Client: The target is a DUF433 domain-containing protein from the Terrabacteria group. How does the starting minibinder sit on it?

Target: MALTVAPERVPLEPDAHGALRVAGTRIPLDTVIAAFNQGASPEEIALSYPSLELADIYAIIAYYLRHRPTVDAYLEAQDRLAQEARERYGVNETSRQIRERLLARRLAD

Starting binder: GKLNYALYKLAKDKFDELIGDAPYFIEVVAYDIFDEANYYGEEYVEEGGSAEEALTLEDYQKVLAQIQAVLDEYEADAAQ

Here is the predicted structure of the unmutated complex.
């Protein structure tokens, strides 16, 4: 009985806003590639993100390795959007108030 | 667990509900806000503070309100 090899889709789907996520999950492509570039194995990534199937992680990394300039350009554009959002909407007031309160509790000890 | 886990879990569930299907770049801002508050609470416990005093219900309510304000401001901008 002969093995027939069919093409398989890369398990990435755009969300409602055009960002790529692993199919069937809300895990962004950005997360998987960042972990890979930091030295995580596909198995380590699967342990960190239990909603991801191991085969999907391997498929995404294989796609990345074959399409680095295109994927890197996408990730750079996403990083720019995130940085712009931090500048426009990033508010530190609540975290500052929490830190000040916790420091005051420590000094009162 | 260093924080009050029951309270953290409630806040995290509400955080996930607020995020919904927001754009990824807005998720990043929301995560920055939520994680920074948790970081300060964990630091307080690591230095000998009580988990009960690290982050209160009121603290999480303020954090979630700040995240809602980010979402509201984004939606207002996107409608223009």
């Amino acid at each position: 009985m002969a093995l027939t090899v069919a093409p398989e889709r890369v398990p990435l789907e755009p969300d409602a806003h055009g960002a790529l996520r692993v199919a069937g999950t809300r895990i962004p492509l950005d997360t998987v590639i960042a972990a890979f570039n930091q030295g995580a194995s596909p198995e380590e990534i699967a342990l960190s993100y239990p909603s991801l199937e191991l085969a999907d992680i391997y498929a995404i990394i294989a796609y990345y390795l074959r399409h680095r300039p295109t994927v890197d350009a996408y990730l750079e554009a996403q990083d720019r959007l995130a940085q712009e959002a931090r500048e426009r909407y990033g508010v530190n007031e609540t975290s500052r108030q929490i830190r000040e309160r916790l420091l005051a509790r420590r000094l009162a000890d | 667990g260093k924080l009050n886990y029951a309270l953290y879990k409630l806040a995290k569930d509400k955080f996930d509900e607020l995020i919904g299907d927001a754009p990824y770049f807005i998720e990043v801002v929301a995560y920055d806000i939520f994680d920074e508050a948790n970081y300060y609470g964990e630091e307080y416990v690591e230095e000998g503070g009580s988990a009960e005093e690290a982050l209160t219900l009121e603290d999480y309510q303020k954090v979630l309100a700040q995240i809602q304000a980010v979402l509201d401001e984004y939606e207002a901008d996107a409608a223009q």

Consultant: The structures and binding effects here all come from computer models, not measurements. The binder's second helix lies along the target's helical stretches from L81 to R106. The loop before it meets target H17 and R26, and its third helix covers target Y89, T94 and I98.

Client: What does I33V/E43Q do to the binder?

Consultant: I33 only grazes target S95, and E43 has no lasting contact. The design is predicted to bind more tightly, so both edits enter the baseline. V33 brushes target V91 and Q43 stays clear, so the contacts do not explain the gain.

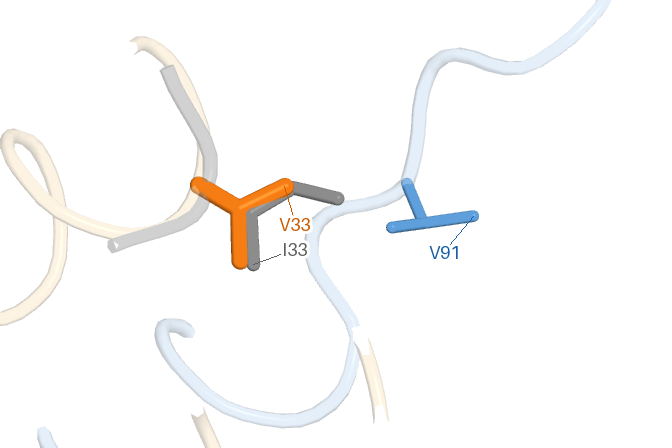
I33V near target V91, with the old side chain gray, the new one orange and the target blue. Throughout, dashed lines are the polar contacts of just the one model drawn; the text follows the consensus of the predictions, so the two can differ.

Client: And E27D/Y44D on that baseline?

Consultant: E27 forms salt bridges with target R21 and R26, while Y44 lies against L102, R105 and R106. The pair is predicted to be very harmful. D27 loses R26, and D44 pairs with R105 and R106. Those new charge pairs may not make up for a shorter reach and a missing ring.

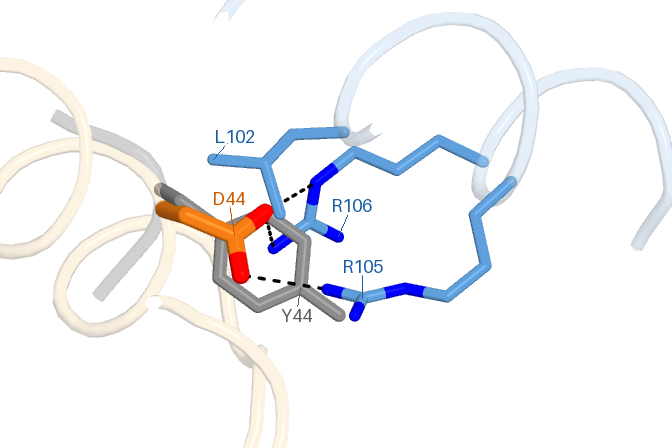
Y44D beside target L102, R105 and R106.

Client: What about E27D/Y74E?

Consultant: E27 starts with the same salt bridges, and Y74 rests on target Y89. Predicted binding is much weaker. This time D27 holds R21 and R26, so lost bridges cannot be the general explanation. E74 hydrogen-bonds to Y89, perhaps a poor substitute for aromatic packing.

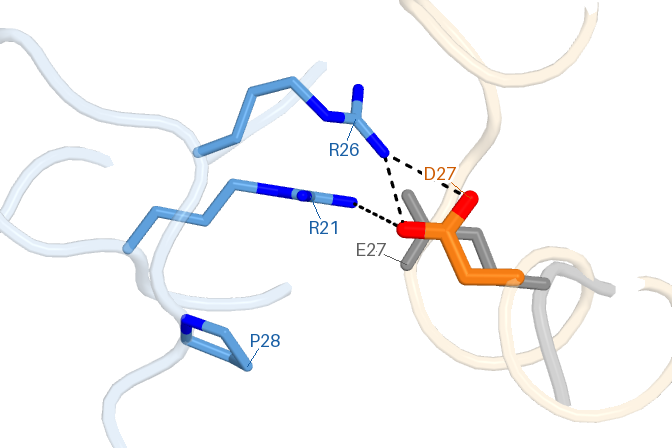
E27D with target R21, R26 and P28.

Client: How does I26M/V29Y fare?

Consultant: Both original residues touch target Y89, and V29 also nestles against A85 and R86. The design is predicted to bind far more weakly. M26 keeps Y89, but Y29 loses A85, as does binder F25. A ring may be too bulky where these helices meet.

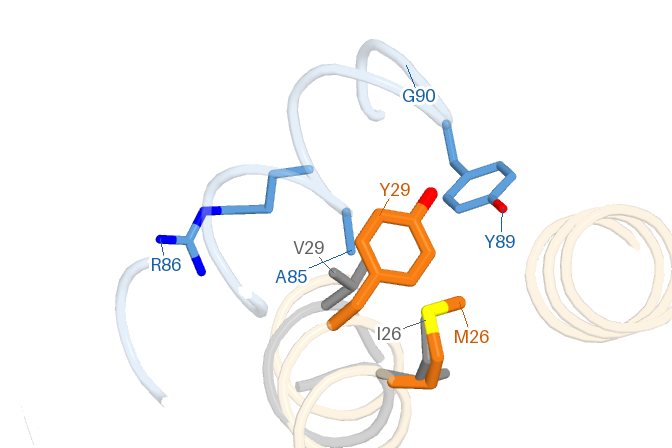
V29Y and I26M by target A85, R86, Y89 and G90.

Client: And D21E/V28Q?

Consultant: D21 makes a backbone hydrogen bond with target H17 and a salt bridge with R26, while V28 sits against A82. These edits are predicted to be harmful. Q28 still meets A82, but E21 only skims its partners. Charge alone seems insufficient in this loop, where length may matter too.

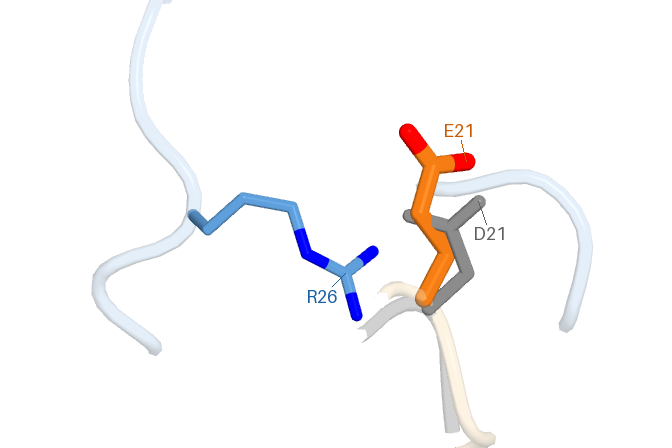
D21E beside target R26.

Client: What happens with D21Q/G49W?

Consultant: D21 holds target H17 and R26, and G49 just brushes R106. Much weaker binding is predicted. Q21 loses R26 and scarcely reaches H17, while W49 leans on R105. Again a longer side chain may unsettle the loop at 21, though replacing a flexible glycine could also cost.

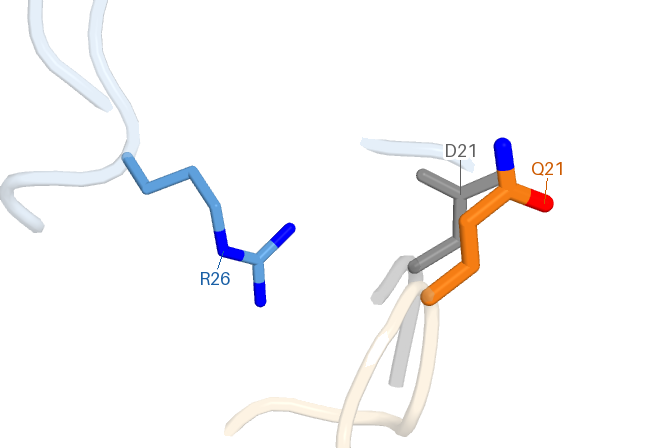
D21Q beside target R26.

Client: How about Y24I/V33L?

Consultant: Y24 covers target P28 and D30, and V33 lightly touches V91. The combination is predicted to do considerable harm. I24 keeps P28 but trades D30 for A19 and R21, L33 meets N92, and binder D21 loses its bond to H17. Tyrosine's flat ring may fit this patch better.

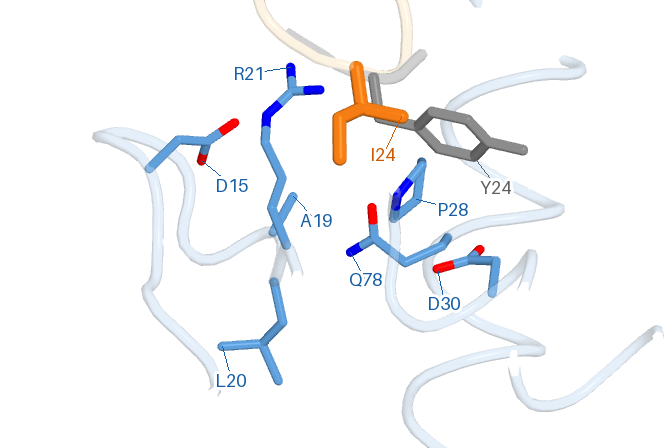
Y24I among target A19, R21, P28, D30 and their neighbours.

Client: And D32N/L55T?

Consultant: D32 pairs with target R86, and L55 rests against I98. The design is predicted to bind much more weakly. Neutral N32 hardly reaches R86, and the smaller, more polar T55 leaves I98. Losing either the salt bridge or the hydrophobic contact could account for that.

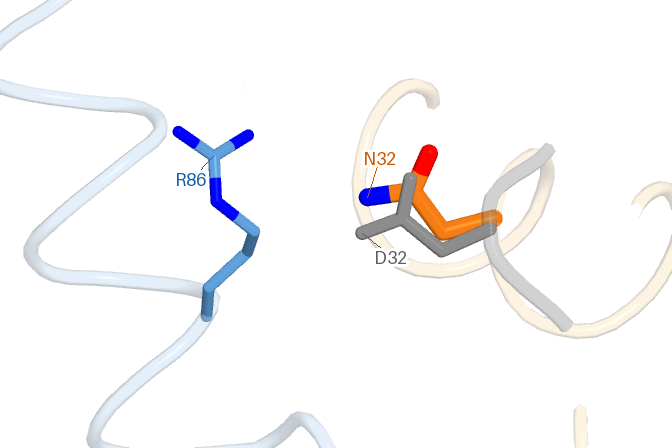
D32N next to target R86.

Client: What does E27L/V70S give?

Consultant: E27 bridges target R21 and R26, while V70 grazes Y89 and V91. This is predicted to be strongly harmful. S70 hydrogen-bonds to the backbone of Y89, but L27 finds no stable partner. Leucine cannot balance the arginines' charge, which plausibly contributes.

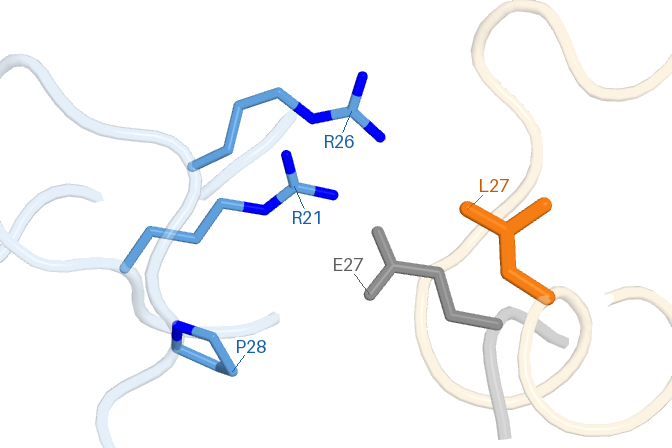
E27L with target R21, R26 and P28.

Client: And V29W/Y44W?

Consultant: V29 fits against target A85, R86 and Y89. Y44 spans L102, R105 and R106, hydrogen-bonding to R105. Binding is predicted to be far weaker. W44 keeps the packing but not that bond, W29 loses Y89, and binder Y74 and D77 loosen their hold on Y89. As with tyrosine, bulk at 29 may crowd the interface.

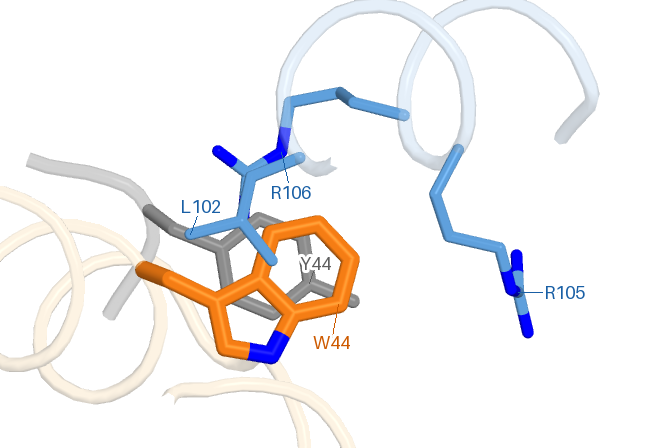
Y44W against target L102, R105 and R106.

Client: What about P23W/Y24R?

Consultant: P23 touches target H17, and Y24 lies over P28 and D30. The edits are predicted to be very harmful. W23 keeps H17, while R24 meets A19 and P28 without pairing with D30. Binder D21 loses its H17 bond and E27 its R26 bridge, suggesting that the surrounding segment is disturbed.

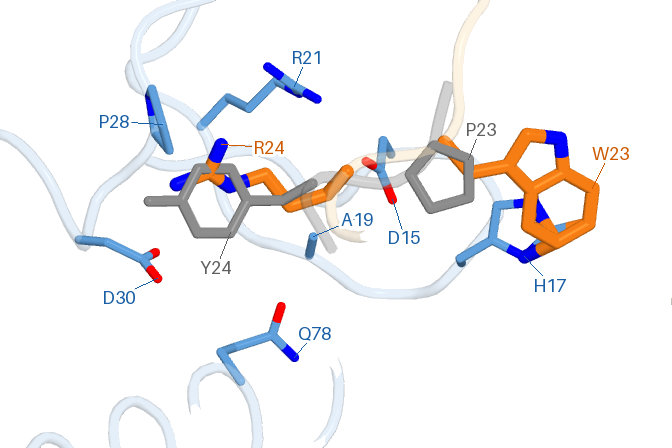
Y24R and P23W near target H17, A19, P28, D30 and their neighbours.

Client: How does I26V/D59E compare?

Consultant: I26 leans on target Y89, and D59 touches I98 and pairs with R101. The design is predicted to bind more weakly. E59 preserves those contacts and adds packing with R101, whereas V26 falls short of Y89. That lost hydrophobic contact is the more visible suspect.

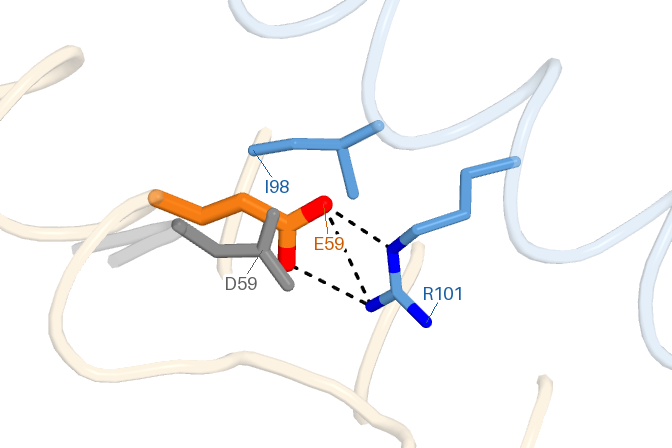
D59E with target I98 and R101.

Client: And G20Q/Y44L?

Consultant: G20 makes a backbone hydrogen bond with target R26, and Y44 covers L102, R105 and R106. The predicted effect is harmful. Q20 keeps its bond, while L44 shifts to R101, L102 and R105, and binder E47 swaps its backbone bond with R106 for a salt bridge. Tyrosine may best combine broad packing with hydrogen bonding here.

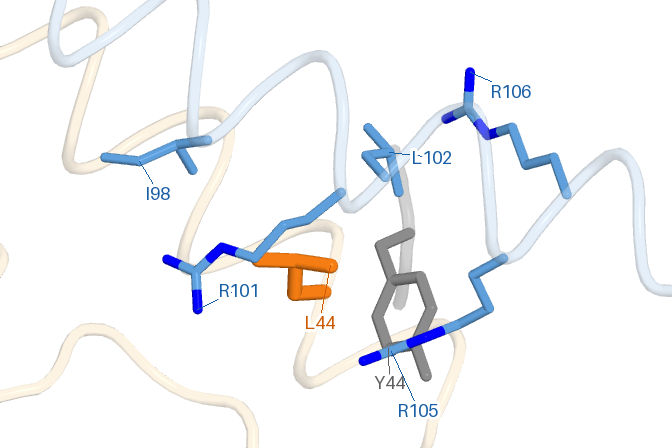
Y44L among target I98, R101, L102, R105 and R106.

Client: What comes of G49A/A54V?

Consultant: G49 skims target R106, and A54 has a backbone hydrogen bond with R101. Far weaker binding is predicted. A49 makes no lasting contact. V54 keeps its bond and reaches L102, but binder E53's backbone bond moves from R101 to R105. This loop may need small residues to hold its shape.

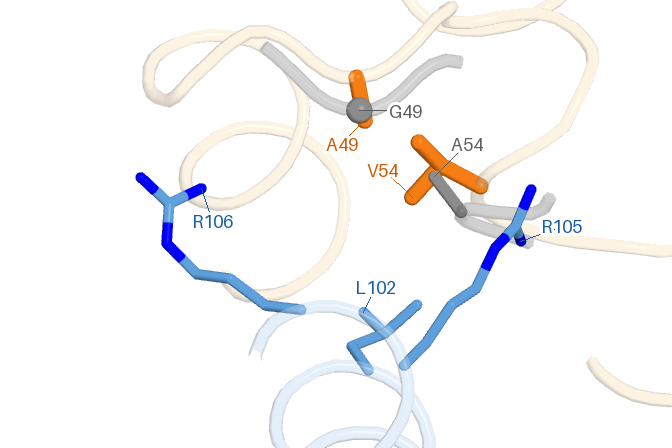
A54V and G49A near target L102, R105 and R106.

Client: And D32K/A54R?

Consultant: D32 pairs with target R86, and A54 bonds to R101 through the backbone. The pair is predicted to be severely harmful. No reliable bound arrangement emerges, so the new contacts are unknown. Repulsion is plausible, since both edits put positive charge where target arginines lie.

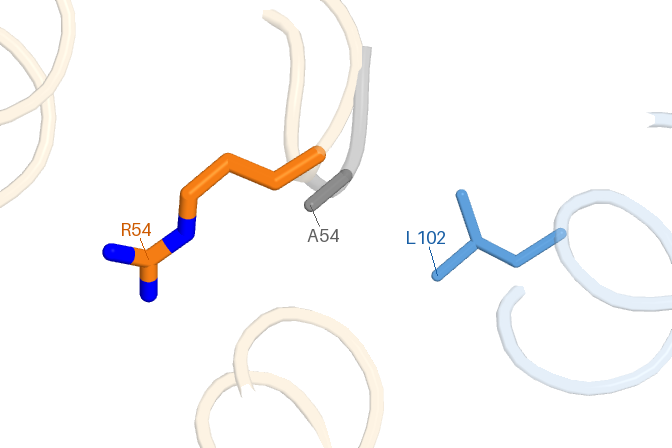
A54R near target L102.

Client: What does F25P/Q66E do?

Consultant: F25 lies across target L81, A82 and A85. Q66 touches V91 and hydrogen-bonds to T94, including its backbone. The design is predicted to bind much more tightly and becomes the baseline. P25 touches only L81. E66 keeps the old contacts and adds a bond to the backbone of E93, while binder Y24 bonds to D30 and V70 settles against V91. Proline may suit the start of the helix, and carboxylates accept backbone hydrogen bonds well, but neither edit can be credited alone.

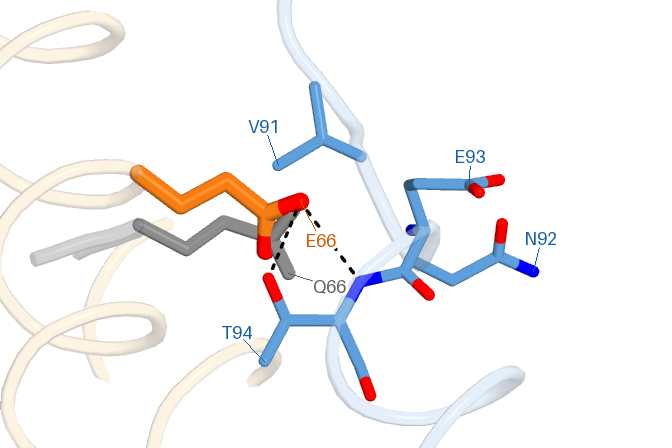
Q66E alongside target V91, N92, E93 and T94.

Client: And G41L/A54V, starting from there?

Consultant: G41 hardly touches target L102, and A54 retains its backbone bond with R101. This is predicted to be highly harmful. L41 reaches I98 and V54 reaches L102, but binder E53 loses its R101 bond and R105 packing, and E36 its bond to S95. The added bulk may displace these neighbours.

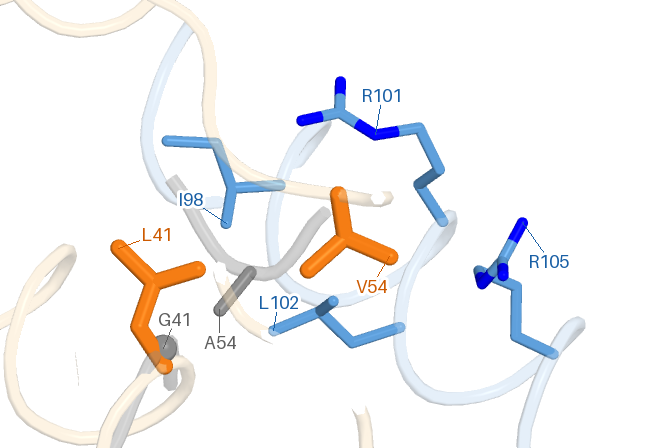
A54V and G41L by target I98, R101, L102 and R105, with the old binder overlaid on the new pose.

Client: How about D32Q/E73T?

Consultant: D32 has its salt bridge with target R86, and E73 rests on Y89. Predicted binding weakens sharply. T73 still meets Y89, while Q32 lies against R86 without a charge pair. Together with the asparagine and lysine designs, this suggests that position 32 needs negative charge.

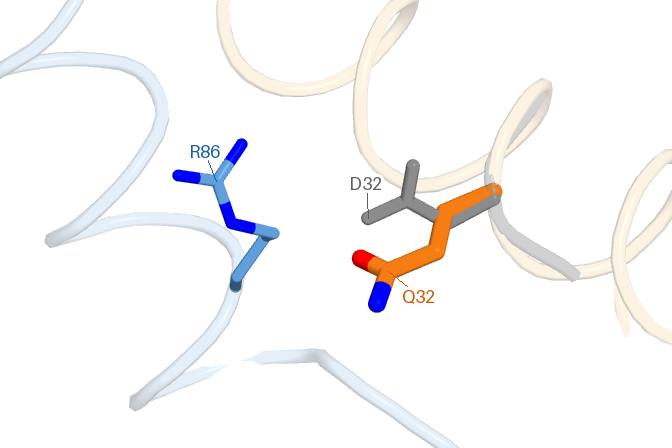
D32Q next to target R86.

Client: And I26F/E53D?

Consultant: I26 touches target Y89. E53 has a backbone bond with R101 and both lies against and pairs with R105. The design is predicted to bind more weakly. D53 preserves all of that, but F26 loses Y89. Isoleucine's shape may fit best, although methionine keeps the contact in another weaker design.

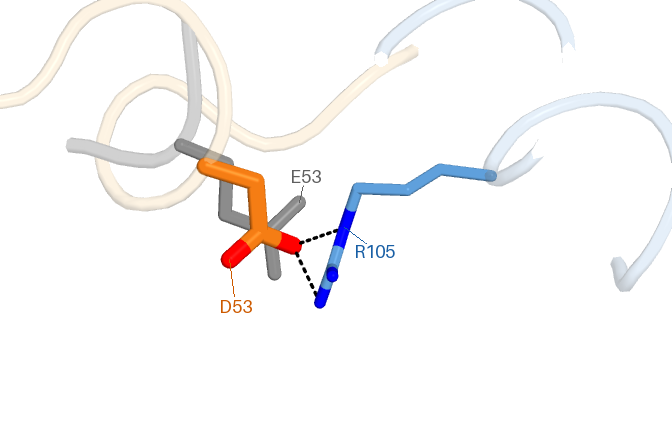
E53D beside target R105.

Client: Which design is best overall, and what does this target want?

Consultant: The best carries F25P/I33V/E43Q/Q66E. It is predicted to bind much more tightly than the start, with a confidently modelled interface.

Final binder: GKLNYALYKLAKDKFDELIGDAPYPIEVVAYDVFDEANYYGEQYVEEGGSAEEALTLEDYQKVLAEIQAVLDEYEADAAQ

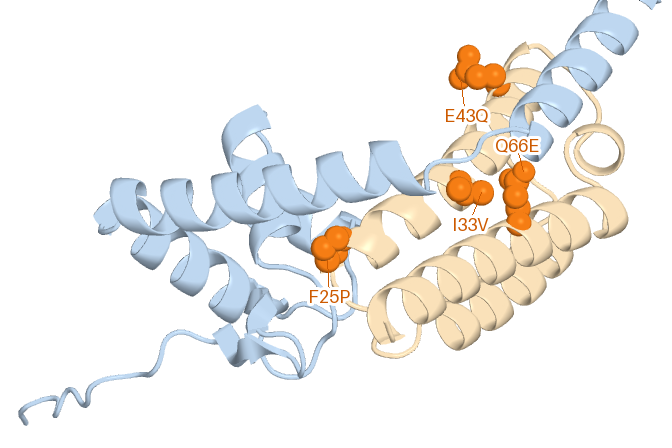
The final complex, with the target pale blue, the binder pale orange and the changed side chains as orange spheres.

Consultant: Because the edits come in pairs, preferences at single positions are inferences. The predictions favor acidic binder residues facing the target's arginines: D21 at R26, E27 at R21 and R26, D32 at R86, E53 at R105, D59 at R101 and D77 at R88.

They also favor closely fitted packing: binder Y24 over target P28 and D30, I26 and Y74 against Y89, compact V29 at A85, L55 on I98, and Y44 across L102, R105 and R106. Binder P25 near target L81 and E66 bonding to E93 and T94 are favored together.

The predictions argue against neutralizing or reversing the charge at binder positions 27 and 32, lengthening D21, placing rings at 29, and enlarging G41, G49 or A54. An added contact may not pay if it disturbs those around it.